Editing an antibody Fv against a CVNH domain-containing protein

Target, a CVNH domain-containing protein from Hypocreales (possibly one domain of it): MKYSAIILSAGLVATAAAKDVSVCKGTGFTECIPITSAWTCDNLESKDGRPFVSGKVTSWGSCDIFSKSGCTGISNTVDTDGWSKFPFDVLSIRC

Starting Fv: VH: QVQLQESGPGLVKPSETLSLTCTVSGSSLSKYPWHWVRQPPGKGLEGLGVIVSETHAYYNSALMSRVTISKDNSKSQVSLKMSSLTAADTAVYYCARRGRSPGLDVWGQGTTVTVSS VL: DIQMTQSPSSLSASLGDRVTISCSASQGISNDLNWYQQKPDGTVKLLIYYASKLQSGVPSRFSGSGSGTDYTLTISSLQPEDIATYYCQQDYTYPFTFGGGTKLEIK

In silico complex, binder last:
């Protein structure tokens, strides 16, 4: 008696769509950097140590924003309307 | 047209717990922070706290041991609970929305709470 | 916590006067300063946010200025409907705190 598991990988796999987000060190969307993020957590790096205080999704839909690295701490959402000022400083994001 | 309406008991006895409800129409609860602010008779505005996420709020430092702010998205309601009431807690209580920009851009009309024996 | 000190606590002015109200923070607040108007019936509205940004629907006779610890609300030409108490508020760090208020009356 013999059995074999044949794994047939066929068909189209929809690519997960990454989203584009602008995160900014100034209130009112000033001093911004672009972030491309998908379903995995992205820590936001600030070279000069200043926090990200505003931001918006520049592509489509919404992302989760977090007060601590590793998508931990306090959370909220950001969408295409954005936050001219975040409700807390943002250290990580997950789209 | 965003509208906020505070409701609650009006008169409460000392040592009891105040429960106030802010009913919101014309706005999503989940997309904004929500504040409670009070004003004792003849005095200025005093912030009580703000709920900034589904589970997290920041509170006035002097009051944080006895104040809780929560929200119920399905009922479009933001709630304030304050324990161990004294006469000093007599005030008009306001709820307010924090916009996507700085500032409290929508206010309720306020509800008067009197703490008396 | 950041203490906010308003001056004067009350003032009386004539229609058409230029009115100035001051607000001082116990530390620098990086323009995170809002102004509110409370009418005699108790209704409150936002006038100015981020020190100098005029809220939508607010008359252009209202303006805000300042930086660091010192901020000012100006009414360029006082109108009858401006009878109110005015409050500043810092939103630099939690907990957000208000000034003591300035009651404005018209002579």
């Amino acid at each position: 008696m013999k059995y074999s598991a044949i794994i047939l990988s066929a068909g189209l796999v929809a690519t997960a769509a990454a989203k584009d987000v602008s995160v900014c060190k100034g209130t009112g969307f000033t001093e911004c950097i672009p972030i491309t993020s998908a379903w995995t957590c992205d820590n936001l790096e600030s070279k000069d140590g200043r926090p990200f205080v505003s931001g918006k999704v520049t592509s489509w839909g919404s992302c989760d924003i977090f007060s601590k690295s590793g998508c931990t701490g306090i959370s909220n959402t950001v969408d295409t309307d954005g936050w001219s000022k975040f409700p807390f400083d943002v250290l990580s994001i997950r789209c | 047209q965003v509208q906020l309406q505070e409701s609650g008991p009006g008169l409460v006895k000392p040592s009891e717990t105040l429960s106030l409800t802010c009913t919101v129409s014309g706005s999503s609860l989940s997309k904004y922070p929500w504040h409670w602010v009070r004003q004792p008779p003849g005095k200025g505005l005093e912030g009580l706290g703000v709920i900034v996420s589904e589970t997290h709020a920041y509170y006035n430092s002097a009051l944080m041991s006895r104040v809780t702010i929560s929200k119920d998205n399905s009922k479009s309601q933001v709630s304030l609970k304050m324990s161990s009431l004294t006469a000093a807690d007599t005030a008009v209580y306001y709820c307010a929305r924090r916009g996507r920009s700085p500032g409290l851009d929508v206010w309720g009309q306020g509800t008067t709470v009197t703490v008396s024996s | 916590d950041i203490q906010m000190t308003q001056s004067p606590s009350s003032l009386s002015a004539s229609l058409g006067d230029r009115v100035t109200i001051s607000c001082s923070a116990s530390q620098g607040i990086s323009n995170d300063l809002n102004w509110y108007q409370q009418k005699p019936d108790g209704t409150v509205k936002l006038l100015i946010y981020y020190a100098s940004k005029l809220q939508s629907g607010v008359p252009s006779r209202f303006s805000g200025s300042g930086s660091g610890t010192d901020y000012t609300l100006t009414i360029s030409s006082l109108q009858p409907e401006d009878i109110a108490t005015y409050y500043c508020q810092q939103d630099y760090t939690y907990p957000f705190t208000f000034g003591g208020g300035t009651k404005l009356e018209i002579k």

The site comprises target strand residues T27 and S75 to T77, with loop residues I74, D79 and G82 to F88. Binder residues are always labelled heavy or light, and numbering runs sequentially along each chain. Every structure here, like every gain, loss or neutral effect, is a computational estimate rather than a measurement.

In the starting model, heavy R100 in CDR-H3 lies against target W83, pairs with D79 and hydrogen-bonds to the target backbone, while heavy R98 bonds to the backbone of K85 and F86. Heavy P33 also meets W83, heavy V52 meets N76 and P87, and heavy H56 and Y58 cover I74. Light D32 and D91 form salt bridges with target K85, light Y50 rests on T27, and light Y94 bonds to the backbone of P87. Each mutant is compared with the parent, the best design so far.

1. P to Y at heavy position 33 is predicted to weaken the interaction with the target greatly. The CDR-H1 proline sits against target W83, whereas the tyrosine mutant cannot be placed reliably on the target. The aromatic ring may be too bulky for this spot. The starting design remains the parent.

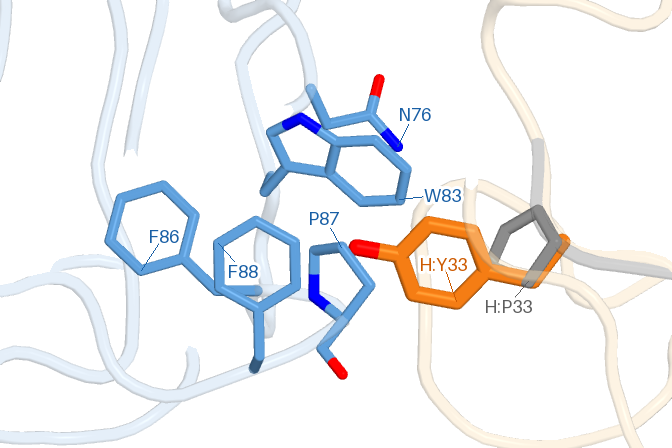
P to Y at heavy position 33, overlaid on the parent's pose, with the old side chain gray, the new one orange and target residues including W83 and P87 blue. Throughout, dashed lines are the polar contacts of just the one model drawn; the discussion ignores those that don't recur across predictions.

2. Evaluated V to S at heavy position 52. This mutant is predicted to bind far more weakly than the parent and is dropped. The CDR-H2 valine contacts target P87 and hydrogen-bonds through its backbone to N76; with serine, the model finds no dependable binding arrangement. Serine could still offer the backbone bond, so the likelier cost is lost nonpolar surface against the proline ring.

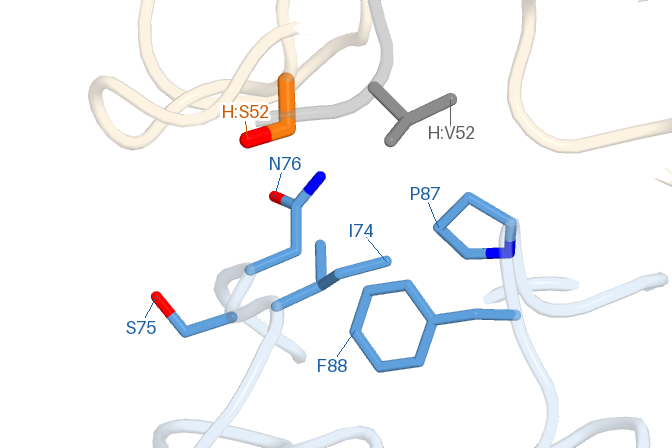
V to S at heavy position 52, with target residues including I74, N76 and P87.

3. With D to T at light position 91, predicted binding goes up. The CDR-L3 aspartate has a salt bridge and a backbone hydrogen bond to target K85, which threonine only grazes. Elsewhere, heavy R100 gains a backbone hydrogen bond to target S84. Since light D32 already pairs with K85, another carboxylate may cost more to strip of water than it returns. This mutant becomes the parent.

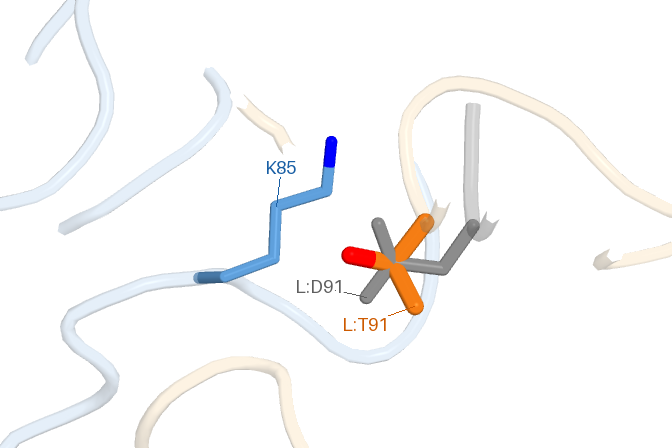
D to T at light position 91, with target K85.

4. With the parent as the baseline, R to E at heavy position 98 sharply lowers computed affinity. The arginine lies along target K85 and hydrogen-bonds to its backbone; the glutamate mutant yields no trustworthy pose. An acid near a lysine might look attractive, but glutamate is shorter and cannot donate a hydrogen bond to a backbone carbonyl, which probably matters more. Arginine stays.

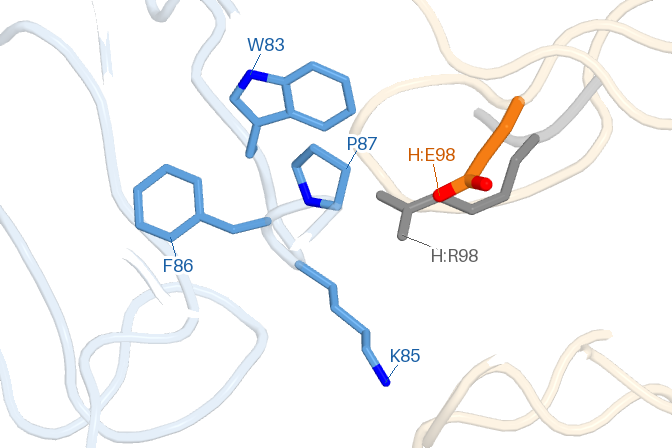
R to E at heavy position 98, with target W83, K85, F86 and P87.

5. In the modelled complex, Y to G at light position 50 is an affinity-reducing change. The CDR-L2 tyrosine rests on target T27, while glycine makes no lasting contact. Light D32 picks up a hydrogen bond to T27, apparently too little to replace the ring. The parent is unchanged.

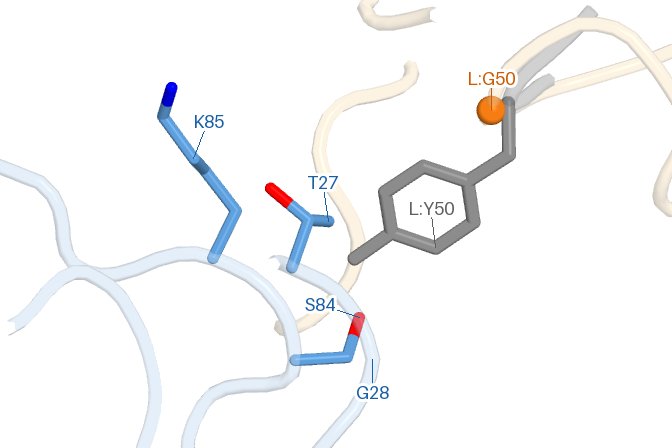
Y to G at light position 50, with target T27, G28, S84 and K85.

6. The thing to know about V to M at heavy position 52 is that it weakens the predicted interaction. Methionine still contacts target P87, and heavy P33 now does too, but the backbone hydrogen bond to N76 is gone. Together with the serine result, this suggests that the position needs a compact shape as well as nonpolar character. Valine is kept.

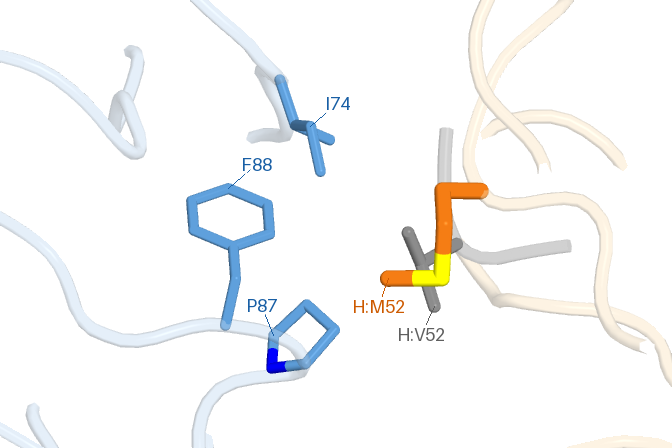
V to M at heavy position 52, with target I74, P87 and F88.

7. Evaluated P to L at heavy position 33. This mutant is expected to bind more strongly than the parent. Leucine keeps the contact with target W83 and also reaches P87, although heavy R98 no longer lies against K85. A flexible aliphatic side chain plausibly fills the space between the target's tryptophan and proline rings better. The edit is carried forward alongside light T91.

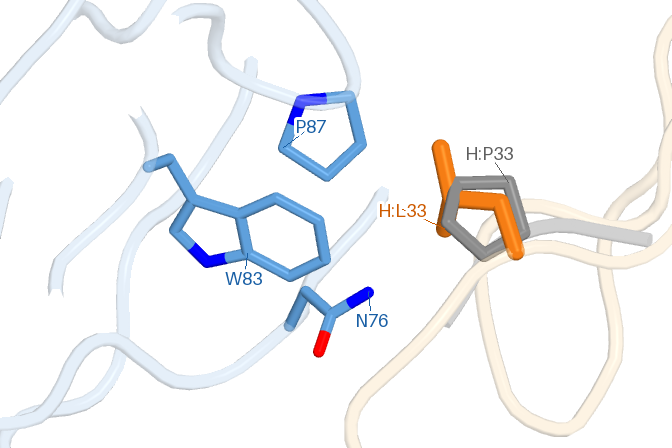
P to L at heavy position 33, with target N76, W83 and P87.

8. With Y to N at heavy position 32, predicted binding stays about where it is. Both residues only brush target W83, so the aromatic ring seems to add little, even though it neighbors heavy L33. The parent keeps its tyrosine.

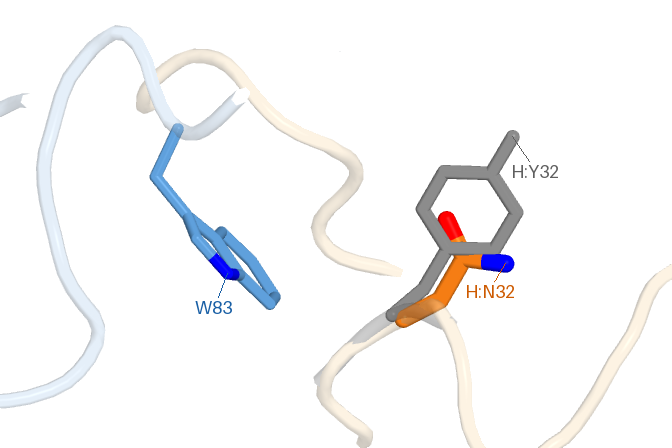
Y to N at heavy position 32, with target W83.

9. Relative to the parent, Y to L at light position 94 greatly lowers predicted affinity. The CDR-L3 tyrosine hydrogen-bonds to the backbone of target P87, whereas leucine holds no consistent contact. The edit removes hydroxyl and ring together, so this mutant alone cannot separate their contributions. It is set aside.

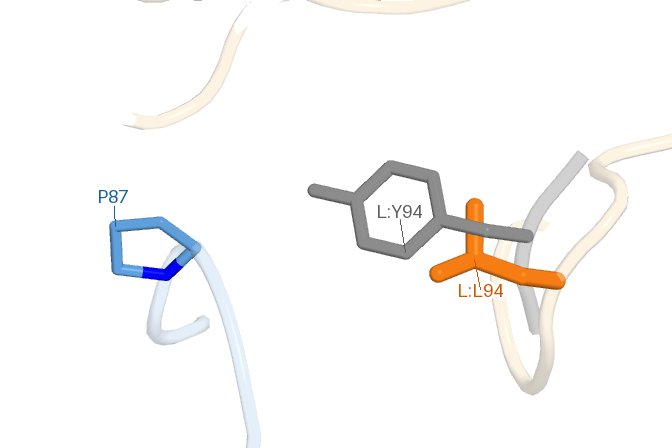
Y to L at light position 94, with target P87.

10. For the binder in complex with the target, Y to S at light position 50 is computed to reduce affinity. In the current parent, the tyrosine lies against target T27 and S84 and hydrogen-bonds to both the side chain and backbone of S84. Serine sustains none of this. As with glycine, the likely problem is reach: a hydroxyl seems of little use without the ring that carries it to the target. Tyrosine stays.

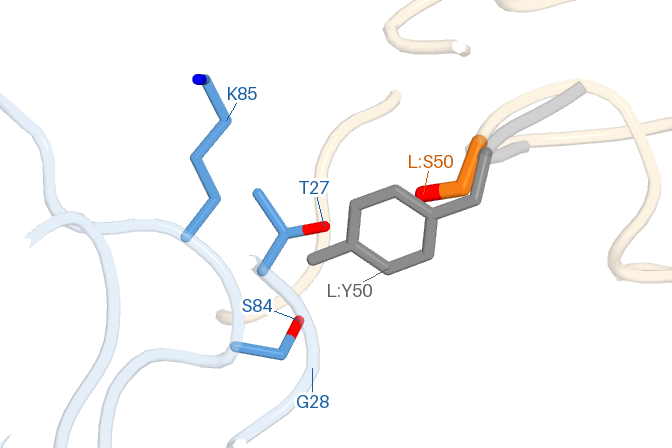
Y to S at light position 50, with target T27, G28, S84 and K85.

11. Y to F at light position 94 weakens the modelled interaction. Without the hydroxyl, the bond to the backbone of target P87 disappears and the ring has no persistent contact, though light T91 gains a backbone hydrogen bond to K85. This points to a real role for the hydroxyl. The loss is milder than with leucine, so the ring may also help, in a way the contacts do not show. The parent stands.

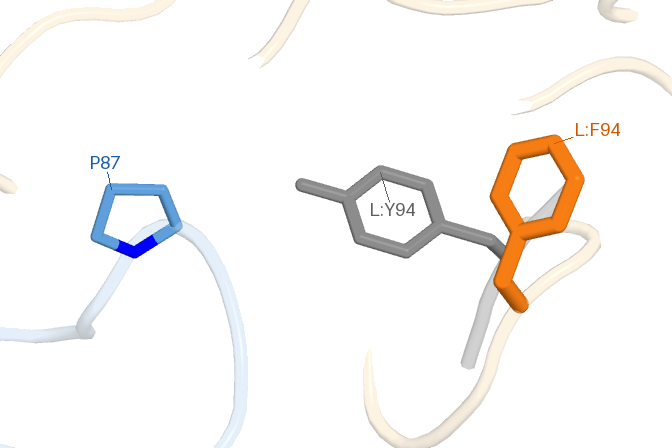
Y to F at light position 94, with target P87.

12. Evaluated L to F at heavy position 33. This mutant is predicted to bind far more weakly than the parent. Leucine spans target W83 and P87, but with phenylalanine the complex cannot be modelled with confidence. Tyrosine behaves the same way, which suggests that the obstacle is the rigid aromatic ring they share. Leucine is retained.

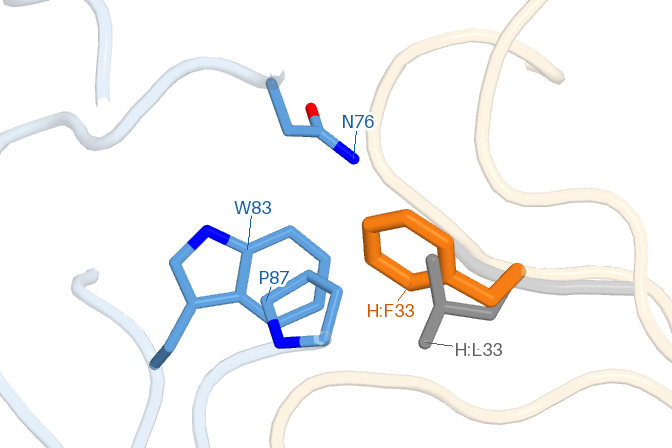
L to F at heavy position 33, overlaid on the parent's pose, with target N76, W83 and P87.

13. What happens to predicted binding with G to P at heavy position 99 is that it goes up. Either residue only skims target W83, and hydrogen bonds are lost from heavy R100 to the G82 backbone and from heavy S101 to S84. The contacts do not explain the gain. Proline may stiffen CDR-H3 in a shape suited to the site. This mutant becomes the parent.

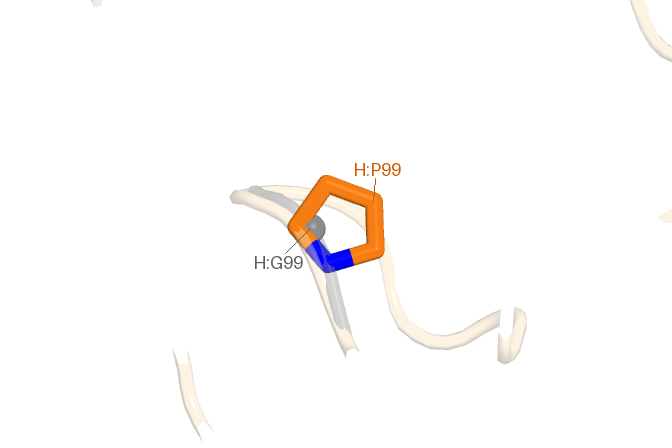
G to P at heavy position 99, with no target residue near enough to be drawn.

14. Against the parent, T to R at light position 91 lowers expected affinity by a large margin. Threonine has only a glancing contact with target K85, and arginine does no more with S84 and K85. Elsewhere, heavy R100 gains a hydrogen bond to T77 and light Y50 meets G28, but heavy Y58 leaves I74, heavy P102 leaves K85, and heavy R100 loses its backbone bond with K85. A long, positive side chain beside the target lysine probably pushes the interface out of position. Threonine stays.

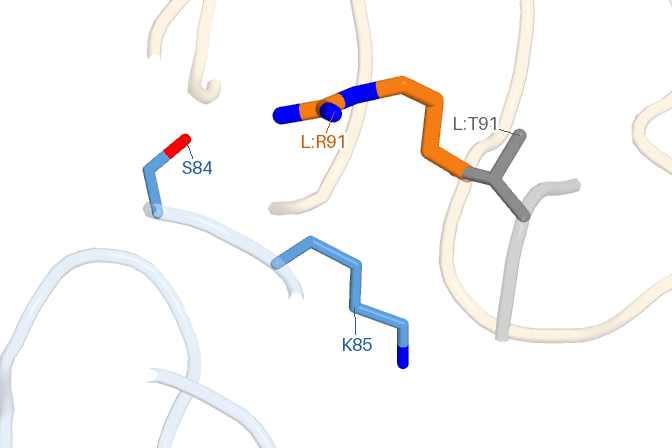
T to R at light position 91, with target S84 and K85.

15. In the modelled complex, Y to L at light position 92 is roughly affinity-neutral. Tyrosine and leucine alike make only marginal contact with target K85, consistent with a position at the edge of the interface. The edit is not carried forward.

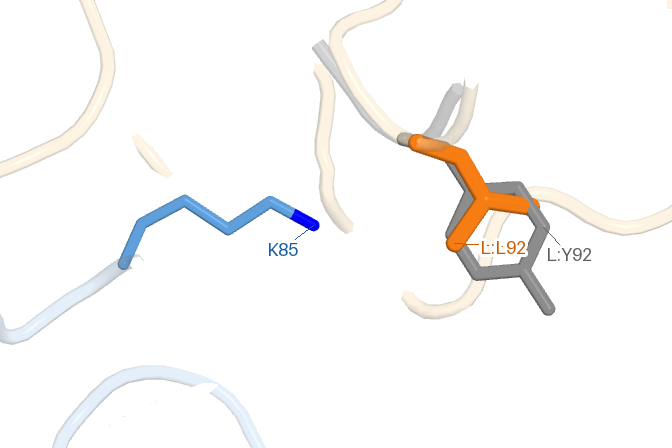
Y to L at light position 92, with target K85.

The best design is mutant 13, which combines D to T at light position 91, P to L at heavy position 33 and G to P at heavy position 99. It is predicted to bind far better than the starting Fv, and its interface is modelled with confidence.

Final Fv: VH: QVQLQESGPGLVKPSETLSLTCTVSGSSLSKYLWHWVRQPPGKGLEGLGVIVSETHAYYNSALMSRVTISKDNSKSQVSLKMSSLTAADTAVYYCARRPRSPGLDVWGQGTTVTVSS VL: DIQMTQSPSSLSASLGDRVTISCSASQGISNDLNWYQQKPDGTVKLLIYYASKLQSGVPSRFSGSGSGTDYTLTISSLQPEDIATYYCQQTYTYPFTFGGGTKLEIK

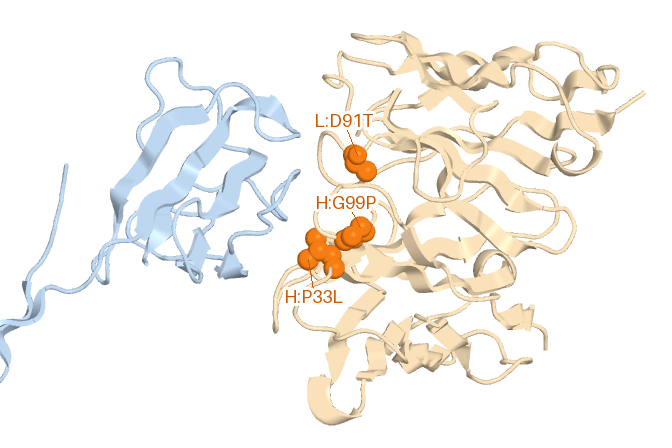
The whole final complex, with the target pale blue, the binder pale orange and the side chains that differ from the start as orange spheres.

The predictions favor a binder that grips the target loop from G82 to P87 through backbone hydrogen bonds and closely fitted nonpolar contacts. Around target W83 and P87, they favor aliphatic side chains of matched size: leucine at heavy 33 and valine at heavy 52. Along the target backbone, they favor long-reaching hydrogen-bond donors: arginine at heavy 98 and tyrosine at light 94. Tyrosine is also preferred at light 50, against target T27. Heavy R100 on target D79 and G82 to K85, heavy H56 and Y58 on I74, and heavy P102 and light D32 on K85 complete the modelled interface, though none is tested by an edit.

Small, neutral threonine at light 91 and proline at heavy 99 are favored despite little direct contact, while heavy 32 and light 92 tolerate the edits tried. The predictions argue against aromatic rings at heavy 33, serine or methionine at heavy 52, an acid at heavy 98, either charge at light 91, small residues at light 50, and loss of the hydroxyl at light 94.